The target is an HPt domain-containing protein from Aureimonas.

Target sequence: MNQRRRVLDRQSGETAEAARPSRARPIDLVHLAGQTLGDRALEREILGLMAIQVEQCSARLGTANDGERRSLAHAIKGAARNIGAFALADRAEVSENHPGDSLATASLLAEMQRTGAFIRTLLG

Starting binder sequence: MRRAAARRRRRGIGYLLVLLYIYNPEYGSERALARIAEIIRDEEEREEFVEYLEEEFRGYPEIERRAERVLRRLRRR

Computed backbone of the complex, before any changes:
């Protein structure tokens, strides 16, 4: 068992799935429902807008200089927090603080792709 | 307490719409403005929203430049 973080296990036999945070859903749907007060049409609109943002910002990040990367990361962080994509917000915050760090950028891009794929599952 | 939570919720949705406007203007900047006006109906709350955006964008020259027009238009609604 390899744990990079301290996680309280509820099972005595610990599984790799429980110890890998990338398996958590990219968006906290309870948070999102709170934002929309259960308005399903508004939820779909927000998710669609976010999917556009992650796709477009991913393309820009690939060619951005450090200044634009910092700005894109800041914008992504704000959007992610508002919809409940907290892992994405955390990755964006790291990139915002270290815009020249290619590992941070790659981590942010990976989480953006994971979040976009999740949204397509929700909308699909 | 509940009024503060609702205000934060509307601000969050408005923020996402503004980001769409400044990075993807071809996706309907007028629609984004109209949607913000529907969500943040109160003029004083809209002024507070603009101040919030200005604070969030401070220190990010690329965002500040892109946001100049949308912030000006939000103040007139």
């Amino acid at each position: 068992m390899n744990q990079r973080r301290r996680v309280l296990d509820r099972q005595s036999g610990e599984t790799a799935e429980a110890a890998r945070p990338s398996r958590a859903r990219p968006i906290d749907l309870v948070h999102l429902a709170g934002q929309t007060l259960g308005d399903r049409a508004l939820e779909r609109e927000i998710l669609g807008l976010m999917a556009i943002q992650v796709e477009q910002c991913s393309a820009r990040l690939g060619t951005a200089n450090d200044g634009e990367r910092r700005s894109l990361a800041h914008a992504i962080k704000g959007a992610a927090r508002n919809i409940g994509a907290f892992a994405l917000a955390d990755r964006a915050e790291v990139s915002e603080n270290h815009p020249g760090d290619s590992l941070a950028t790659a981590s942010l891009l990976a989480e953006m792709q994971r979040t976009g794929a999740f949204i397509r599952t929700l909308l699909g | 307490m509940r009024r503060a939570a609702a205000r934060r919720r509307r601000r969050g949705i408005g923020y996402l719409l503004v980001l769409l406007y400044i990075y993807n203007p071809e996706y309907g900047s007028e629609r984004a403005l109209a949607r913000i006006a529907e969500i943040i109906r109160d003029e004083e709350e809209r002024e507070e929203f603009v101040e919030y955006l200005e604070e969030e964008f401070r220190g990010y020259p690329e965002i500040e430049r892109r946001a100049e027009r949308v912030l000006r238009r939000l103040r007139r609604r």

All structures and binding outcomes here are computed predictions, and none has been measured.

The first design puts threonine in place of the binder's Glu56 and glutamine in place of Tyr60. Glu56 hydrogen-bonds through its backbone to the target's His74, while Tyr60 lies against Arg70, His74 and Glu96 and hydrogen-bonds to the latter two. The pair likely disfavors complex formation, by a wide margin. Thr56 makes no lasting contact and Gln60 keeps only His74. Losing the broad ring may matter, though neither edit is isolated. The starting binder remains the baseline.

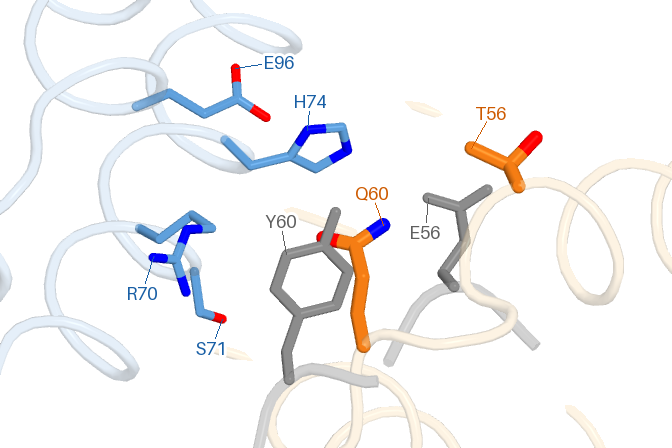
Glutamine for Tyr60 and threonine for Glu56 near the target's Arg70, His74 and Glu96, with old side chains gray, new ones orange and target residues blue. In every panel, a dashed line is a polar contact in that particular model; the discussion ignores those that don't recur across predictions.

Next comes valine in place of Leu19, which touches the target's Ala75 from the binder's first helix. The edit renders the modelled binder stickier toward the target and enters the baseline. Val19 still meets Ala75 while neighboring contacts reshuffle. A shorter side chain may let the helix settle closer, but the contacts give no clear explanation.

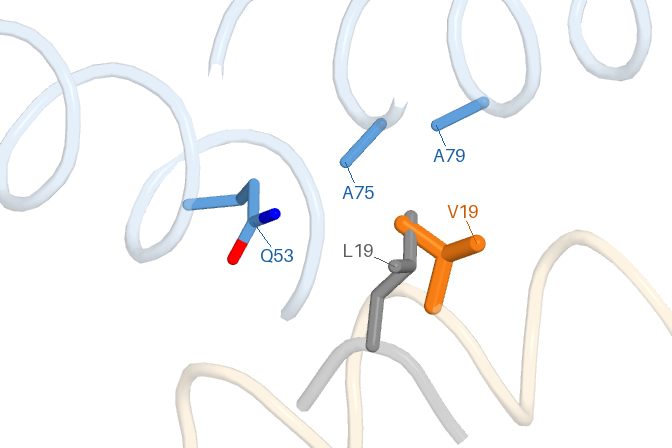
Valine for Leu19, with the target's Gln53, Ala75 and Ala79.

Serine goes in place of both Ile13, now against the target's Gln35, and Tyr60, which spans Arg70, Ser71, His74 and Glu96. This variant is predicted to engage the target far less strongly than the baseline does. It finds no reliable binding position, plausibly because nonpolar surface is stripped from two separate patches.

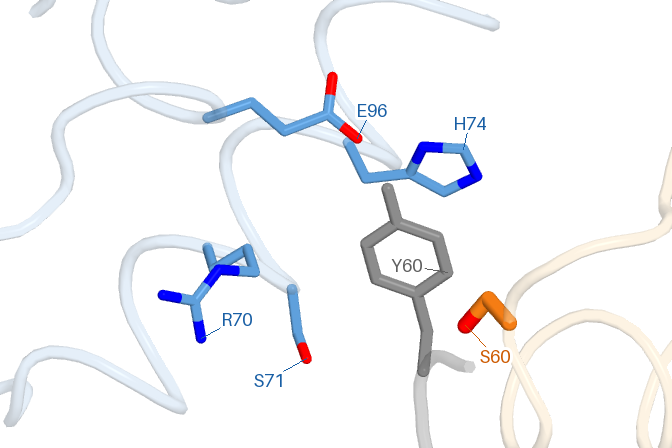
Serine for Tyr60, with the target's Arg70, Ser71, His74 and Glu96.

Another design has isoleucine in place of Leu20, which touches the target's Leu49, Met50 and Gln53, and phenylalanine in place of Tyr60, whose hydroxyl bonds to Glu96. On this prediction, binding would be about the same, and the baseline stands. Ile20 gives up Met50, while Phe60 rests on Arg70, His74 and Glu96 without the hydrogen bond. The ring seems to matter more than its hydroxyl.

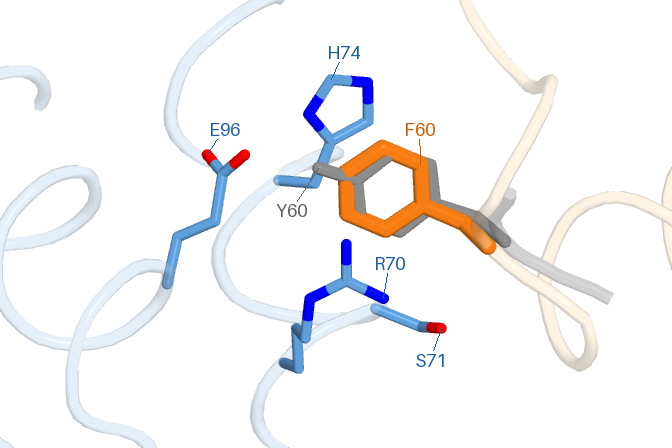
Phenylalanine for Tyr60, with the target's Arg70, Ser71, His74 and Glu96.

Glutamate in place of Tyr15 comes with leucine in place of Tyr23. Tyr15 covers the target's Gly78; Tyr23 meets Leu72 and Ala75 and bonds through its backbone to Arg60. With these edits, the modelled binder appears to bind much less tightly. Glu15 only grazes Gly78 and Asn82, and Leu23 trades Arg60 and Leu72 for Gln53 and Cys57. Either lost ring could be responsible, since both cover shallow surface.

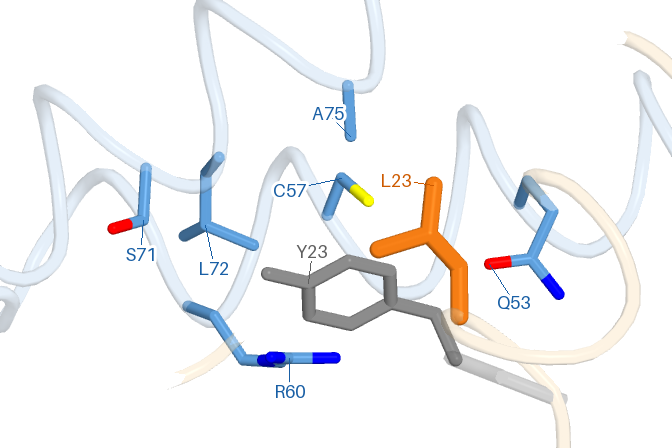
Leucine for Tyr23, with the target's Gln53, Cys57, Arg60, Leu72 and Ala75.

The next edits are tyrosine in place of Leu20, against the target's Leu49, Met50 and Gln53, and isoleucine in place of Arg66, near the like-charged Arg60. Together they likely disfavor complex formation. Tyr20 retains only Leu49, and Ile66 has no steady partner. Easing charge repulsion should help, so a poorly fitting ring at position 20 is the likelier cause.

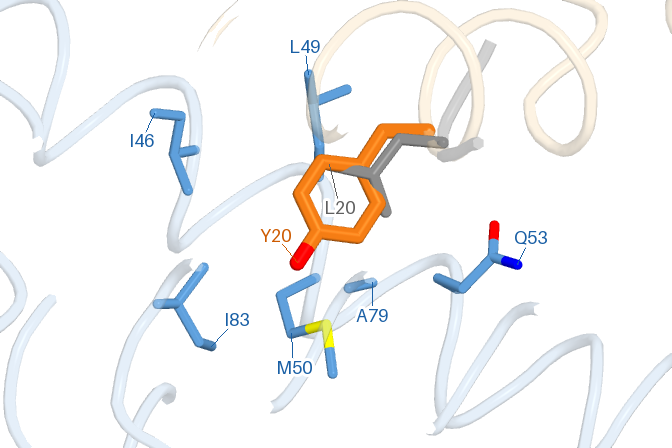
Tyrosine for Leu20, with the target's Leu49, Met50 and Gln53.

Glutamate goes in place of Leu16, which nestles among the target's Ile46, Ala79 and Ile83. The edit renders the binder far less sticky in the prediction, leaving no dependable docked arrangement. Burying a negative charge among these nonpolar residues is probably too costly.

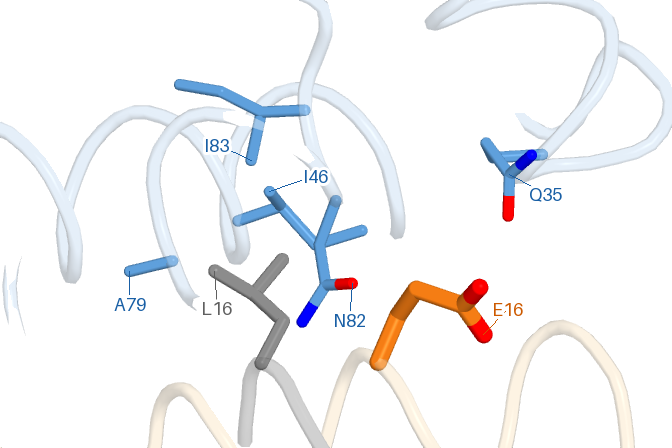
Glutamate for Leu16, with the target's Ile46, Ala79, Asn82 and Ile83.

Lysine in place of Arg9, which lies along the target's Gln35 and Leu37, accompanies serine in place of Ala34, which has no regular target contact. This variant is predicted to engage about as strongly as the baseline, which is kept. Lys9 preserves those contacts and adds a hydrogen bond to Gly34's backbone, while Ser34 stays uninvolved. Either long, basic side chain seems to serve.

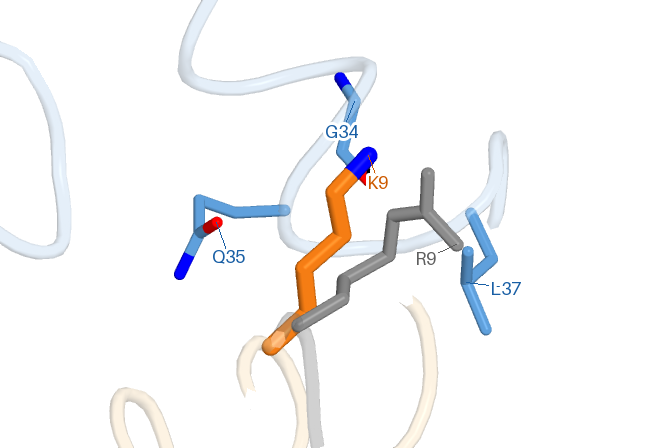
Lysine for Arg9, with the target's Gly34, Gln35 and Leu37.

Phenylalanine in place of Leu17 is paired with alanine in place of Leu20. Leu17 just brushes the target's Ile46, and Leu20 meets Leu49, Met50 and Gln53. On this prediction, the edits would make binding stronger, and both join the baseline. Phe17 reaches Leu42, Glu45 and Leu49, while Ala20 keeps only Leu49. The ring may fill underused space as the alanine, one turn along the helix, makes room, but their effects are not separated.

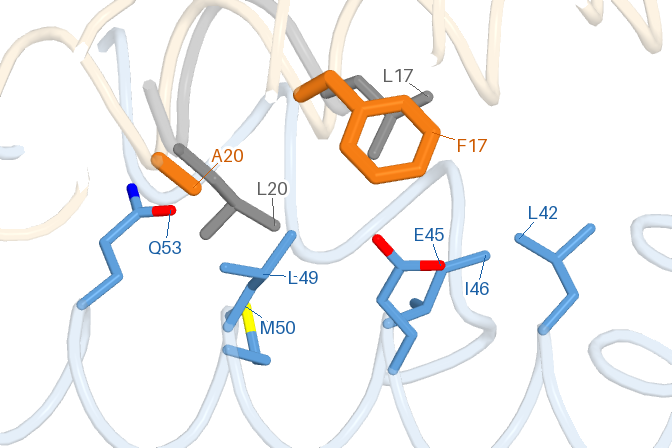
Phenylalanine for Leu17 and alanine for Leu20, with the target's Leu42, Glu45, Leu49, Met50 and Gln53.

One design combines alanine in place of Arg9, glutamine in place of Glu56 and aspartate in place of Tyr60. Arg9 touches the target's Gln35 and Leu37, Glu56 bonds to His74, and Tyr60 spans Arg70 to Glu96. With these edits, the modelled binder appears to hold the target far less tightly. Ala9 loses Leu37, position 56 keeps just its backbone bond, and Asp60 bonds only to Ser71. The binder's Gly59 and Ile63 also let go, suggesting that the whole patch around His74 loosens.

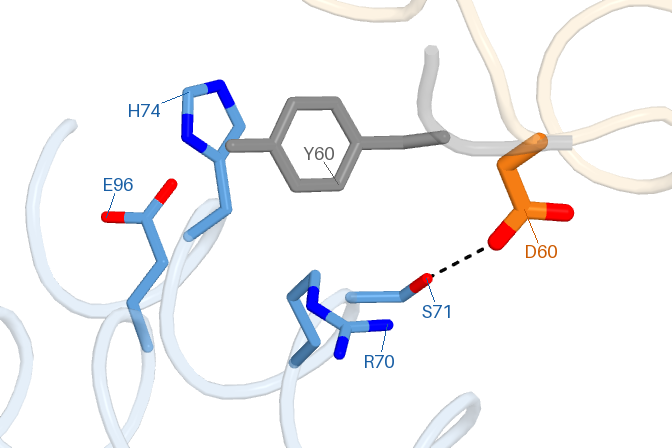
Aspartate for Tyr60, with the target's Arg70, Ser71, His74 and Glu96.

Asparagine goes in place of Leu16, aspartate in place of Glu62 and lysine in place of Arg66. Leu16 contacts the target's Ile46, Ala79, Asn82 and Ile83, Glu62 skims Ser71, and Arg66 sits near Arg60. The combination likely favors complex formation and becomes the baseline. Asn16 hydrogen-bonds to Ala79's backbone and to Asn82, which the binder's Gly12 backbone now also bonds to. Asp62 settles against Ser71, and Lys66 still faces a like charge. A neutral amide may find partners here without glutamate's burial cost, though credit cannot go to one edit.

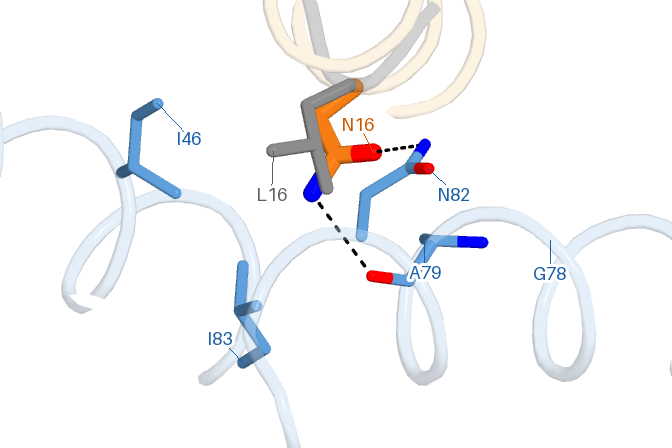
Asparagine for Leu16, with the target's Ile46, Ala79, Asn82 and Ile83.

Glutamate in place of Ile13 comes with arginine in place of Tyr15. Ile13 now touches the target's Leu42 and Ile46, and Tyr15 covers Gly78 and Ala79. The edits render the modelled binder much less sticky, and its placement becomes uncertain. Both put charge against nonpolar surface, a likely cause.

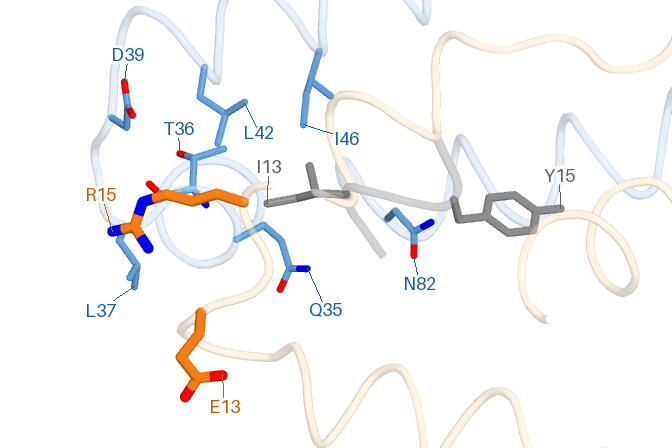
Glutamate for Ile13 and arginine for Tyr15, overlaid on the baseline's pose, with the target's Leu42, Ile46 and Asn82.

The following design has phenylalanine in place of Arg9, tryptophan in place of Tyr60 and tyrosine in place of Asp62. The old residues meet the target's Gln35 and Leu37, the His74 patch, and Ser71, respectively. This variant is predicted to engage far less strongly than the baseline does. Phe9 adds Thr36, Trp60 keeps the packing but not the hydrogen bonds, and Tyr62 moves to Leu72. Asn16 loses Ala79 and Asn82, so the added bulk may unseat the first helix.

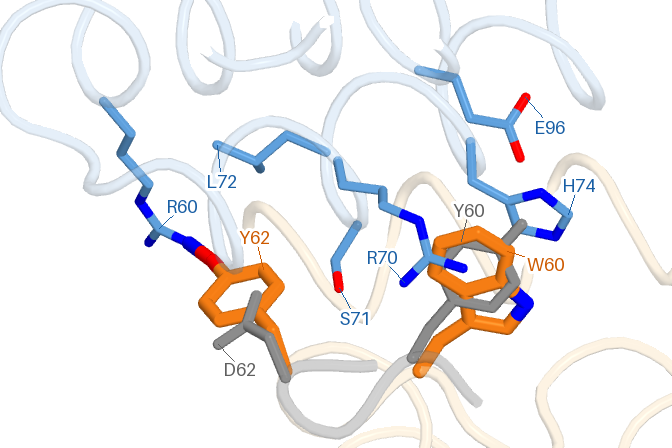
Tryptophan for Tyr60 and tyrosine for Asp62, with the target's Ser71, Leu72, His74 and Glu96.

Lysine in place of Arg9, beside the target's Gln35 and Leu37, returns with leucine in place of Ile63, which touches Ser71 and His74. On this prediction, binding would be essentially no different, so neither is adopted. Lys9 hydrogen-bonds to Gly34 and Gln35, and Leu63 extends to Ala75. These conservative swaps probably do much the same job as before.

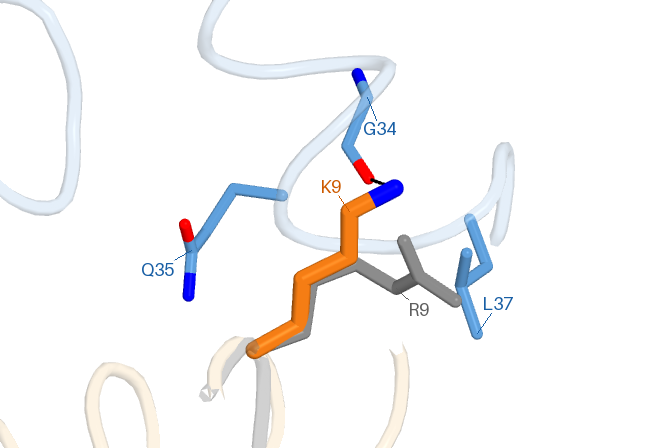
Lysine for Arg9, with the target's Gly34, Gln35 and Leu37.

The same two edits are joined by leucine in place of Ala6, which has no persistent target contact. The modelled binder appears to bind about as tightly as the unchanged baseline. Leu6 picks up the target's Leu37 as Lys9 releases it, perhaps an even trade.

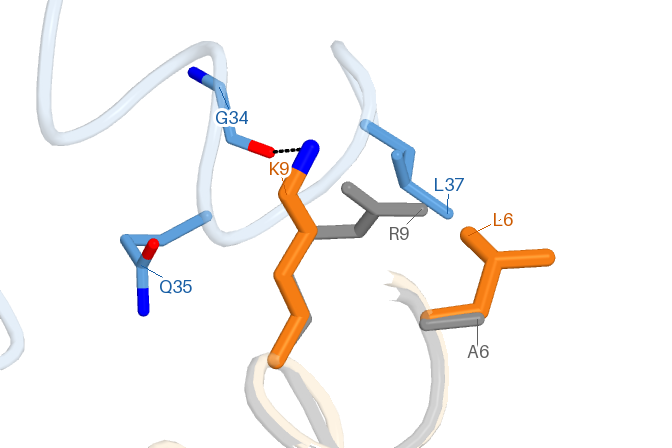
Lysine for Arg9 and leucine for Ala6, with the target's Gly34, Gln35 and Leu37.

Lysine in place of Arg9 and leucine in place of Ile63 are also tried with threonine in place of Gly28, a loop residue without a steady target partner. The set likely leaves complex formation about unaffected and is not kept. Thr28 stays out of contact, and the binder's Val19 and Pro25 reach the target's Gln53 and Gln56 to no evident benefit.

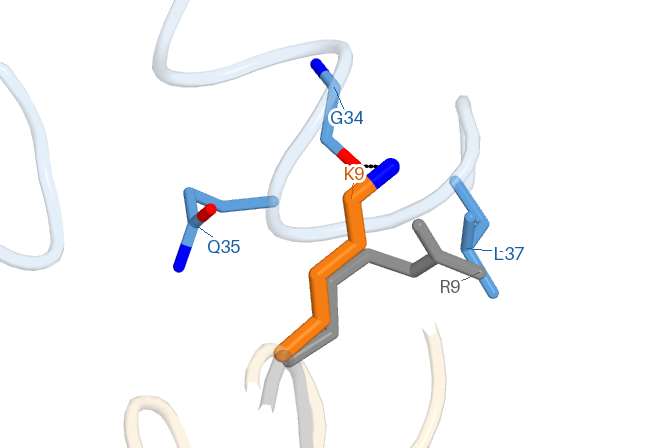
Lysine for Arg9, with the target's Gly34, Gln35 and Leu37.

Tryptophan goes in place of Phe17, which rests on the target's Leu42, Glu45 and Leu49, and serine in place of Pro61, which grazes Ser71. The pair renders the binder far less sticky in the prediction. Neither new residue holds a contact, and Tyr23, Glu56 and Tyr60 each lose some packing. Tryptophan may be too large for its site, although losing proline could also alter the start of the fourth helix.

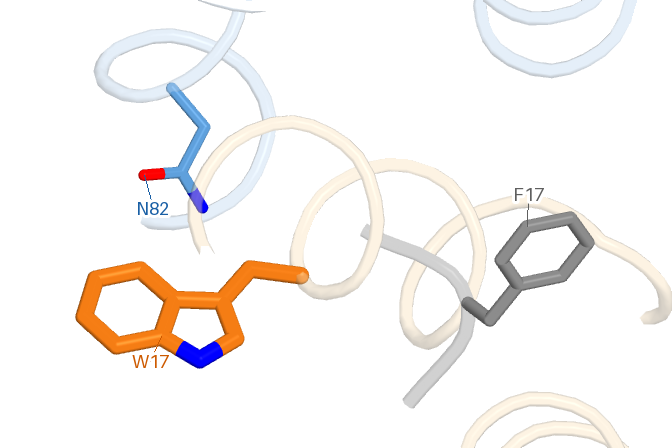
Tryptophan for Phe17, with the baseline binder overlaid on the new pose and the target's Asn82 drawn.

Lysine in place of Arg9, along the target's Gln35 and Leu37, is combined with glutamine in place of Arg46, which makes no stable target contact. This variant is predicted to engage about as strongly as the baseline, which stays. Lys9 again bonds to Gly34 and Gln35, and Gln46 remains uninvolved, consistent with lysine and arginine being interchangeable at position 9.

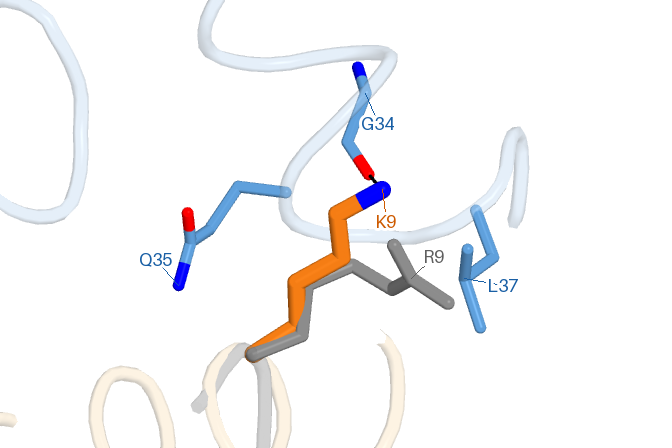
Lysine for Arg9, with the target's Gly34, Gln35 and Leu37.

The best design overall carries Asn16, Phe17, Val19, Ala20, Asp62 and Lys66. It has a confidently modelled interface and is predicted to bind far better than the starting binder.

Final binder sequence: MRRAAARRRRRGIGYNFVVAYIYNPEYGSERALARIAEIIRDEEEREEFVEYLEEEFRGYPDIERKAERVLRRLRRR

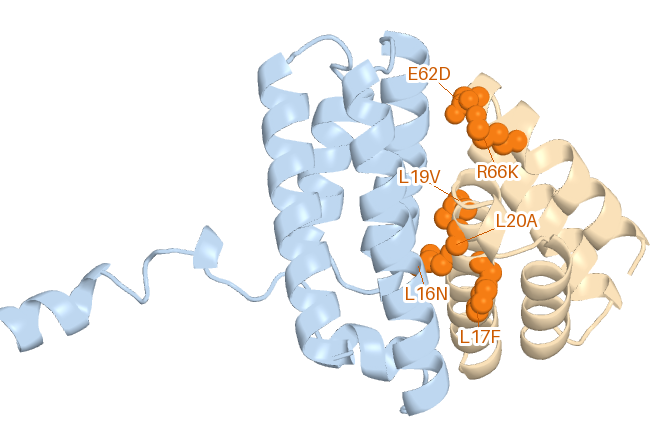
The final complex, with the target pale blue, the binder pale orange and side chains that differ from the start as orange spheres.

The predictions favor a binder whose first helix fits closely against the target's largely nonpolar helical face. That means Ile13 against Leu42 and Ile46, Phe17 across Leu42, Glu45 and Leu49, and compact Val19 and Ala20 against Ala75 and Leu49. The binder's Tyr15 covers Gly78 and Ala79, and its Tyr23 covers Cys57, Leu72 and Ala75. Position 16 accepts leucine, but the best design uses a neutral amide bonded to Ala79 and Asn82.

A second patch, around the target's His74, favors tyrosine or phenylalanine at binder position 60, supported by Glu56 and by isoleucine or leucine at 63. At the edge, arginine or lysine suits position 9, and the binder's Arg35 forms a salt bridge with the target's Glu45.

The predictions argue most directly against a negative charge at 16. With less certainty, because the edits came in combination, they also disfavor polar or charged replacements at 13 and 15, leucine at 23, tyrosine at 20, tryptophan at 17 or 60, and small or polar nonaromatic residues at 60.